Redesigning a minibinder against a probable redox protein

The target is a C_GCAxxG_C_C family probable redox protein from Bacteroidota.

Target sequence: MKKDLAVELFSKGFNCSQSVLAVLGPDLGLPQEQCLKVACAFGAGMARQQLTCGAVTGALMALGLKYGKGEHDDDACKLLTYRKTTDFVTAFMAKHQSIVCRDLLHGLDMNSPVGIDEINRLNLFNSSCPRYVADAVDIALCIVEDELMVF

Starting binder sequence: DDDDDDDDDEEEELIRELRKLIRFAKIFLEDRDEDDGDSPESNERPLRYLMKLGRRILERYGGFNSAEIAELMIEFAELLLELAKQ

Structure prediction before any mutation:
């Protein structure tokens, strides 16, 4: 299962975005090494700023590889990509209620001593984050395999 | 010949949509043991989402009654009931 490969990459020390994109991207035309490099900046909600979850951004980059408007595509591709993105975000939020790293880590600040201690005490990096990684892979796969809407 | 619709393509689309709903429902059930797991409110949102999608699919593709569609609908209903019990 691609979700299990992504969780394995995460357990090896790659961030959430690297882990998701690296298992989805090669089948979509971006070699794994480039997936790891391009996704690297998005970990920990964009370099520990705890903004958008890396699992989400990794999946969105994969959707862009599949549907995105390149130089030889028309604007319908951009609109399709926006619709697929909305489908992903809506499904992820239906399960996890946010796409924001801070919210997904129970409001805890990984850059404060108290916050990081609590994240580690609750073991969120090894319990919750792997689930977000796995779910992002599976939701993205459901969407790329389905050309019909999620309205 | 006004009724020469491609019903096989529409039925295949319904089957694909139902399988997608089943996959989403399974994804939504998978995290039961991680968070001390028992927020009924956390299950209300996924349940409402799946029911909304299921209604739209059946409104668009209603009228098919093959054994495969019936089996998928039963599986989806069982997953919805499992979500509702939580």

Every structure and binding outcome here is a computational prediction, and none comes from an experiment.

What happens to affinity when E30D, R32V, D35N and L53S enter the binder? Of the old residues, E30 forms a salt bridge with target K3 near the acidic D135 and D138, and R32 grazes target R131. Predicted affinity holds about steady, so the starting design remains the template, the best design so far. The shorter D30 hardly reaches K3 and the other three make no lasting contact, suggesting that the bridge is dispensable.

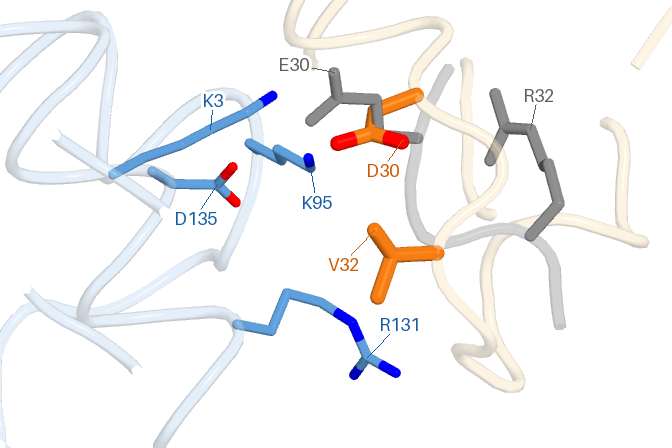
E30D and R32V near target K3, K95, R131 and D135, with old side chains gray, new ones orange and target residues blue. In every panel, a dashed line is a polar contact in that particular model; the text goes by what most predictions agree on, which may be fewer bonds.

Is the E17S, R23M, R45H variant worth pursuing? Binder E17 sits near the like-charged target D146, R23 lies against target C142 and pairs with E145, and R45 rests on target A94. No, it is predicted to bind worse. It has no reliable pose, so the lost pairing with E145 is only a possible cause.

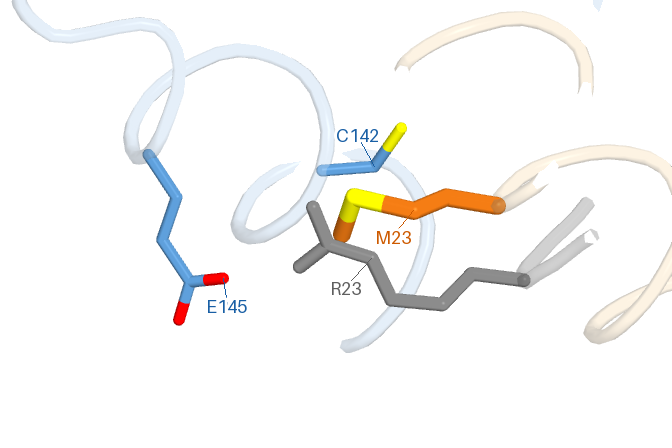
R23M beside target C142 and E145.

Assume F24M is introduced in the binder's first helix, where F24 nestles against target A91, I139 and C142. Is binding predicted to drop? No, it is predicted to rise, and F24M joins the template. M24 touches the same three residues, so flexible methionine may fit this nonpolar patch better than a rigid ring does.

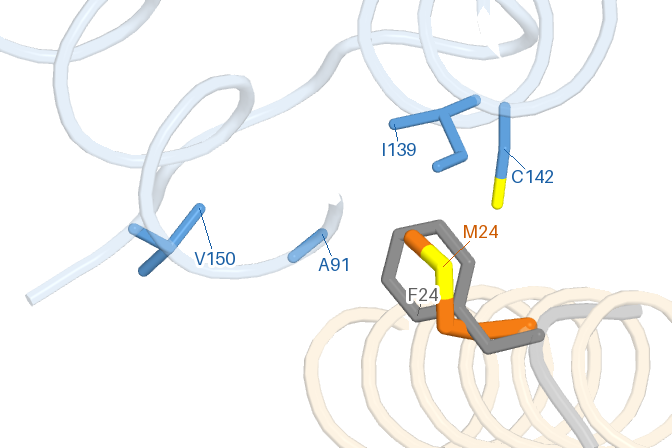
F24M among target A91, I139, C142 and V150.

How does affinity respond to K20L, D36E and R45V? Binder K20 touches target C142 and pairs with E147, R45 meets target A94, and D36 has no steady partner. Predicted affinity falls sharply. The variant cannot be placed with confidence; losing lysine's charge beside an acidic stretch may contribute, but this round does not isolate it.

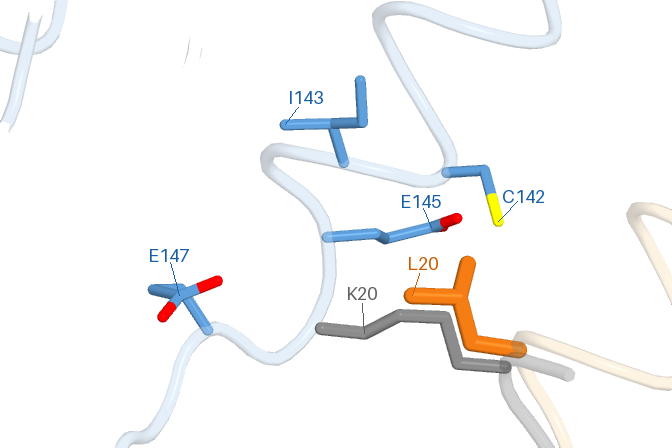
K20L overlaid on the template's pose, near target C142, E145 and E147.

Is a variant with E30L, D31M and Y61F worth pursuing? In the binder's loops, E30 pairs with target K3, D31 forms salt bridges with target K95 and R131, and Y61 makes no stable contact. No, modelled binding is far worse. No dependable pose emerges, perhaps because nonpolar side chains cannot sustain the loop's charge pairs.

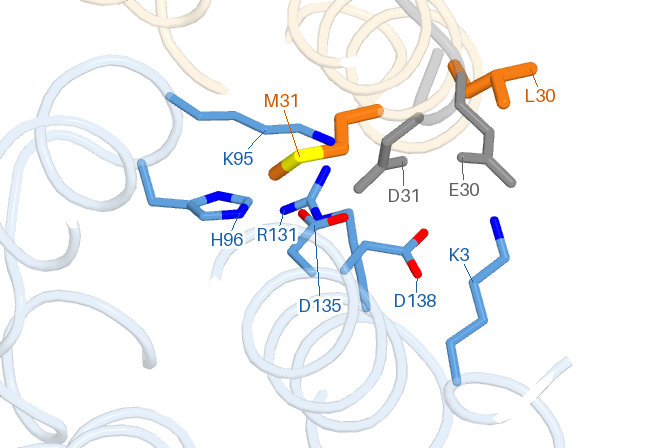
D31M and E30L overlaid on the template's pose, near target K3, K95 and R131.

Suppose I27T, D36A and R60H are introduced. Is binding predicted to drop? Binder I27 presses against target D138 and I139 while its backbone hydrogen-bonds to K95; binder R60 only brushes target M149, and D36 has no partner. Yes, it is predicted to drop steeply. The new contacts are uncertain, but smaller, polar threonine plausibly covers I139 less well than isoleucine does.

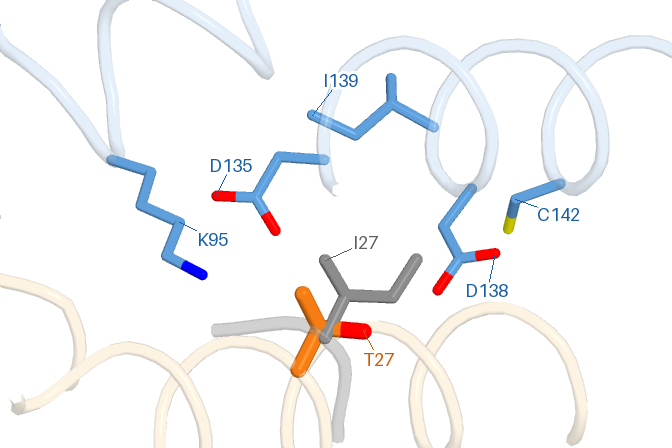
I27T overlaid on the template's pose, near target K95, D138 and I139.

What happens to affinity with R23K, D31Q and R60A? Binder R23 engages target C142 and E145, D31 pairs with target K95 and R131, and R60 grazes target M149. Computed affinity falls a long way, leaving no trustworthy pose. Glutamine lacks the charge of D31, and lysine keeps the charge of R23 without its reach or flat tip, so either could matter.

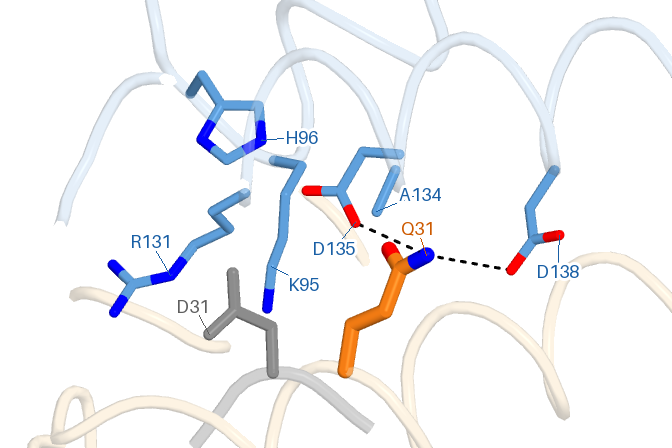
D31Q near target K95, R131 and D135.

Does the K20V, R23M, D33M variant merit pursuit? Binder K20 and R23 both touch target C142 and pair with E147 and E145, respectively, while binder D33 has no steady contact. No, it is expected to bind far worse. Its placement is unresolved, and removing both positive charges facing these glutamates is a plausible cause.

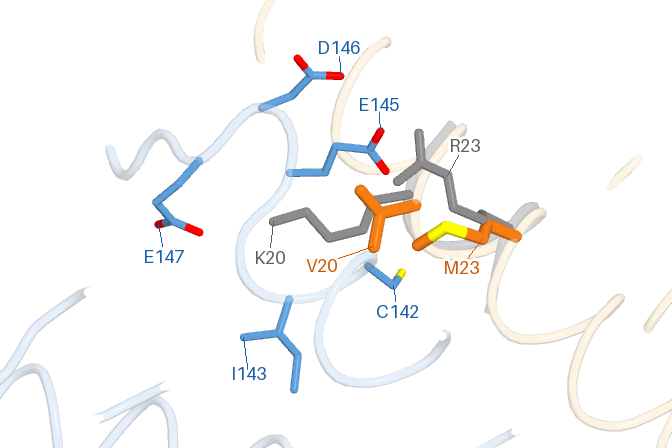
R23M and K20V overlaid on the template's pose, near target C142, E145 and E147.

Assume K52R is made in the binder's second helix, where K52 has no lasting target contact. Is binding predicted to drop? No, it is predicted to stay about level, and the template is kept. R52 just reaches target T90 and binder F28 gains contact with target A91, apparently too little to matter.

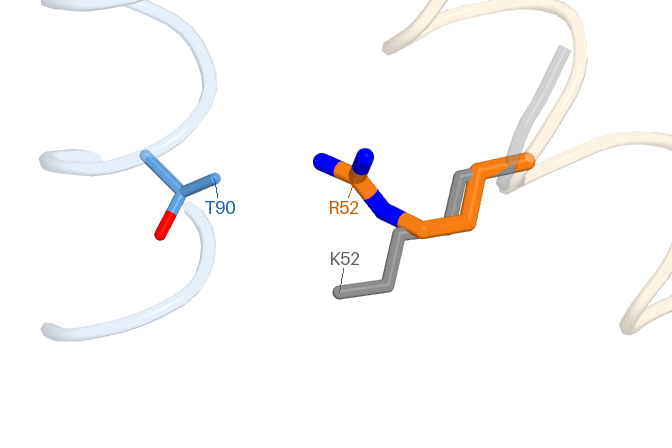
K52R beside target T90.

What does R45E do to affinity, given that binder R45 rests on target A94? Predicted affinity holds roughly steady, and the replacement is not kept. E45 only skims target A94 and Q97. Tolerance of a reversed charge suggests that this site has little need for a positive one.

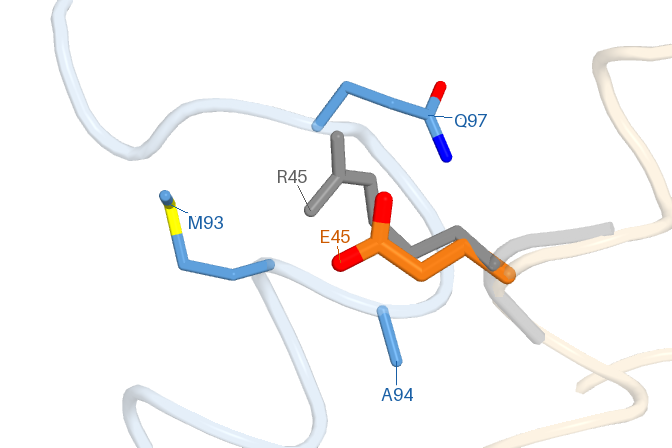
R45E near target M93, A94 and Q97.

Is R45A, which trims the same side chain lying on target A94, worth pursuing? Not for binding, which is predicted to be essentially unchanged, so the template stands. A45 lightly brushes target A94 and Q97, implying that arginine's length also contributes little here.

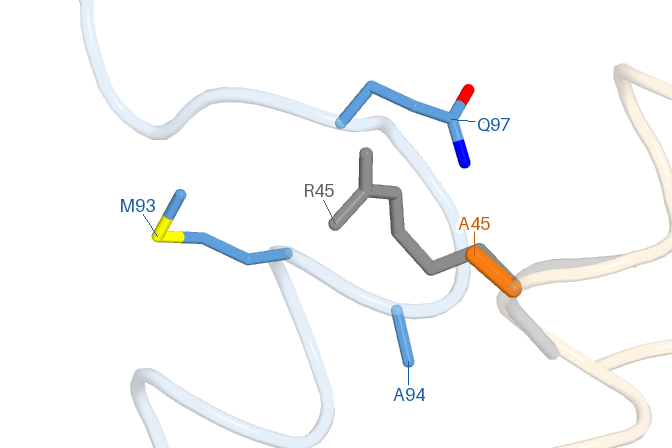
R45A near target M93, A94 and Q97.

Suppose R16K, S42R, P46Q and I57V are introduced. Is binding predicted to drop? Among the old residues, only P46 steadily touches the target, at A94. No, it is predicted to rise, and all four enter the template. The pose shifts, with binder Q46 hydrogen-bonding to the backbone of target K95 and binder R45 to that of target A94. Glutamine offers a hydrogen-bond donor that proline lacks, which may help, though no single replacement can be credited.

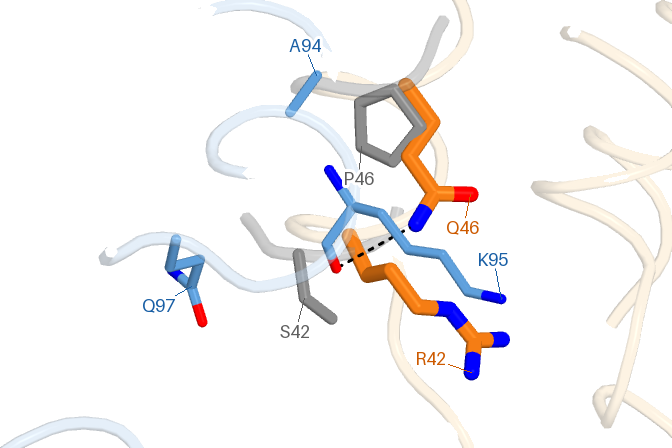
P46Q and S42R near target A94, K95 and Q97.

What happens to affinity with D5E, E30S and L53K? Binder E30 pairs with target K3, while D5 and L53 lack steady partners. Predicted affinity rises, and all three are carried forward. S30 hydrogen-bonds to target K95, K53 forms a salt bridge with target D87, and E5 stays unengaged. Along the target's backbone, binder R45 gains a hydrogen bond to M93 and binder Q46 switches from K95 to A94. Together, the new polar contacts probably outweigh the lost bridge.

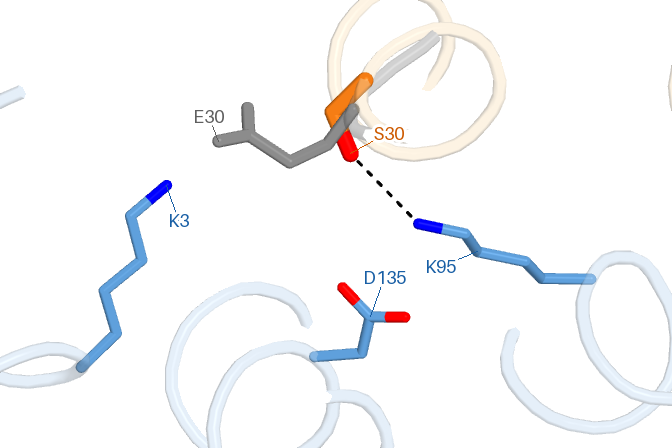
E30S near target K3, K95 and D135.

Is the K20V, R23F, M24Y, F28Q variant worth pursuing? Binder K20 now touches target E145 near the like-charged K84, and R23 touches target C142. Binder M24 covers target A91, I139 and C142, and F28 covers target A91, A94 and K95. No, predicted binding is far worse, without a convincing pose. Tyrosine may crowd the methionine site, and glutamine may cover the alanines poorly.

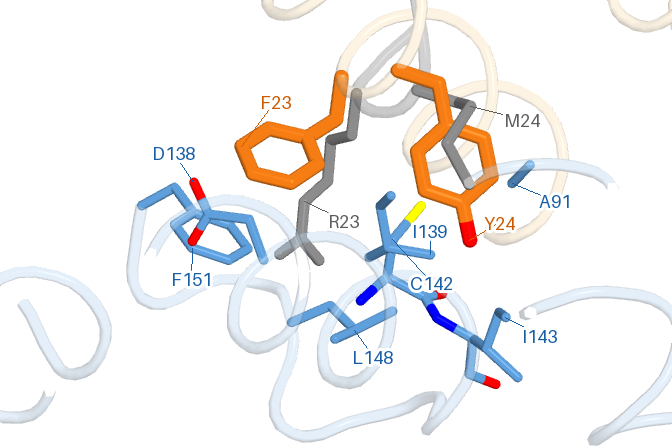
M24Y and R23F overlaid on the template's pose, near target A91, I139 and C142.

Assume K20I, R45A and L83I are introduced. Is binding predicted to drop? Binder K20 lies against target E145 near K84, R45 bonds to the backbone of target M93 and A94 and touches Q97, and L83 has no partner. No, it is predicted to rise, and this becomes the template.

In a shifted pose, I20 lies against target C142, E145 and D146, A45 meets target A94, and I83 stays unengaged. Binder K16 gains a hydrogen bond to the backbone of target E145 and a salt bridge with E147, although binder D31 loses its bridges and E17 approaches the like-charged target D146. Isoleucine may relieve repulsion from K84 while K16 supplies the charge pairing. Leucine and valine at position 20 appeared in losing rounds, so shape or the accompanying replacements probably matter too.

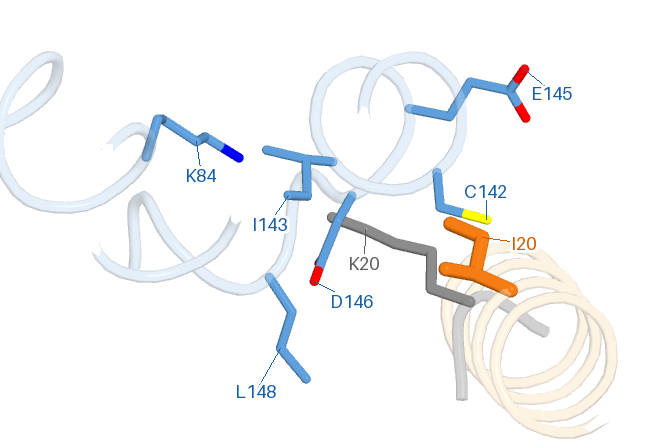
K20I near target K84, C142, E145 and D146.

How does affinity respond to I20L, M24V, F28E and Y49R? Binder I20, M24 and F28 together cover the patch around target A91, A94, I139 and C142, while Y49 hydrogen-bonds to target D87 and touches T90 and A91. Modelled affinity falls sharply, and no reliable pose remains. Putting charges in place of two rings over a largely nonpolar surface is a likely cause.

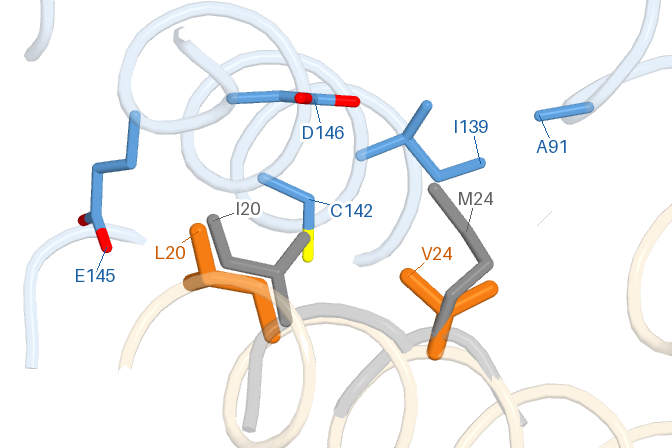
I20L and M24V overlaid on the template's pose, near target A91, I139, C142 and D146.

Is it worth pursuing K16L, I27V, S30R and Y49F? Binder K16 engages target E145 and E147, I27 lies on target D138 and I139, S30 bonds to target K95, and Y49 bonds to target D87. No, the variant is predicted to bind far worse. Its contacts are uncertain, but even the conservative replacements may cost something: valine shortens a packing side chain, and phenylalanine lacks tyrosine's hydrogen-bonding hydroxyl.

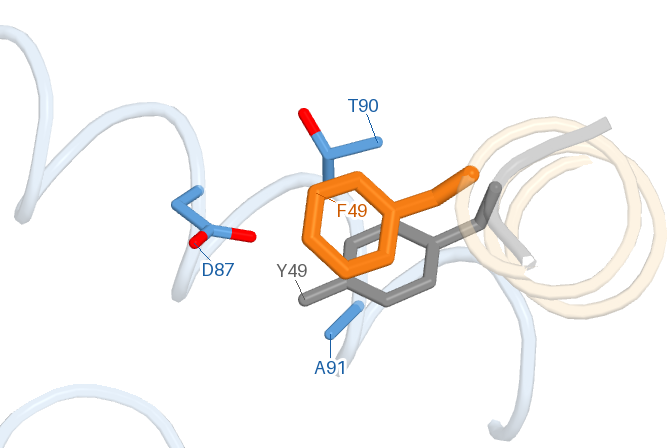
Y49F overlaid on the template's pose, near target D87, T90 and A91.

Suppose F28W, K53Y and R60E are introduced. Is binding predicted to drop? Binder F28 covers target A91, A94 and K95, K53 pairs with target D87 and D146, and R60 rests on target L148. Yes, a large drop is predicted, with no dependable pose. Tyrosine cannot replace those salt bridges and tryptophan may be too bulky, though their effects cannot be separated.

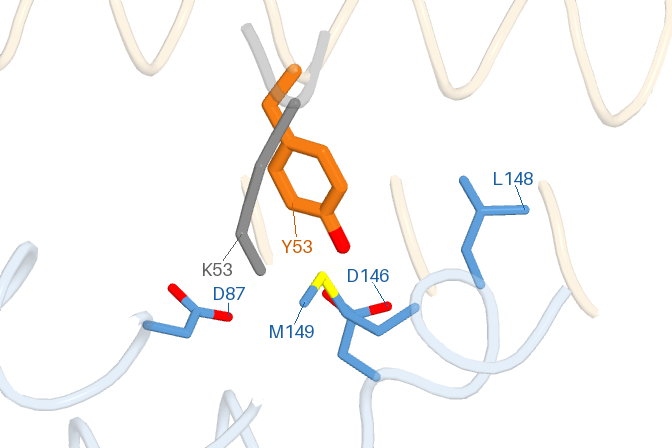
K53Y overlaid on the template's pose, near target D87, D146 and L148.

What happens to affinity with R32Y, at a binder loop position with no steady target contact? Predicted affinity holds about steady, and the template is kept. Y32 also finds no partner, and although binder D31 regains its salt bridge with target R131, this brings no evident benefit.

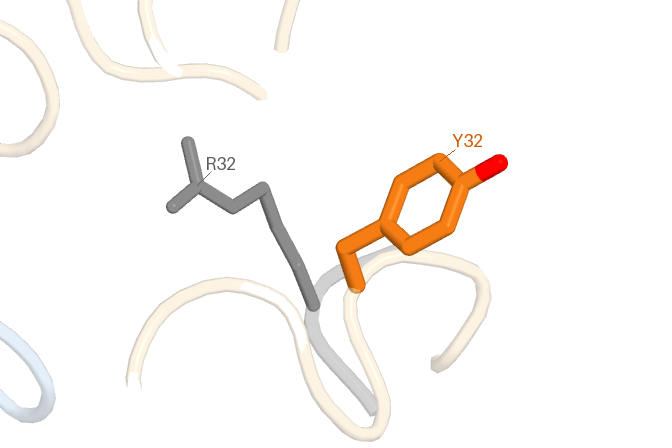
R32Y, with no target residue close enough to be drawn.

The best design comes from the K20I, R45A, L83I round and also carries D5E, R16K, F24M, E30S, S42R, P46Q, L53K and I57V. It is predicted to bind far better than the starting design, with a confidently modelled interface.

Final binder sequence: DDDDEDDDDEEEELIKELRILIRMAKIFLSDRDEDDGDSPERNEAQLRYLMKKGRRVLERYGGFNSAEIAELMIEFAELLLEIAKQ

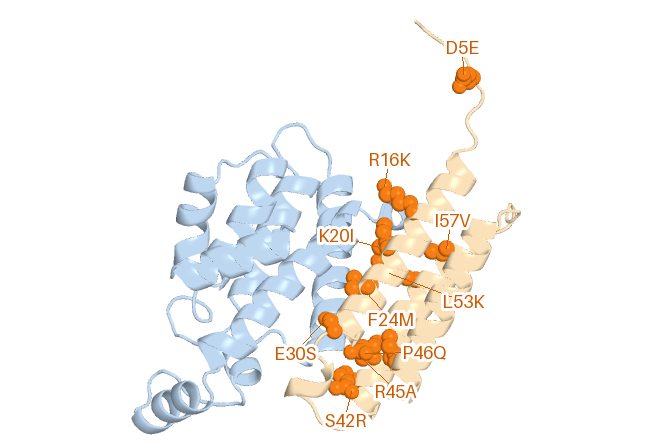
The final complex, with the target pale blue, the binder pale orange and side chains that differ from the start as orange spheres.

For this target, the predictions favor a nonpolar face on the binder's first helix, with I20, M24, I27 and F28 covering target A91, A94, I139 and C142. Methionine at position 24 is the only gain traced to a single replacement. Around that face, they favor positive side chains at binder positions 16, 23 and 53, opposite target E147, E145 and the D87 and D146 pair, respectively. They also favor hydrogen-bonding side chains: binder S30 to target K95, Q46 to the backbone of target A94, and Y49 to target D87.

Binder positions 32, 45 and 52 tolerate the single replacements tried. The predictions argue against putting polar, charged or bulkier residues on the nonpolar face, or stripping the positive charges around it, although these warnings rest on rounds that change several residues at once.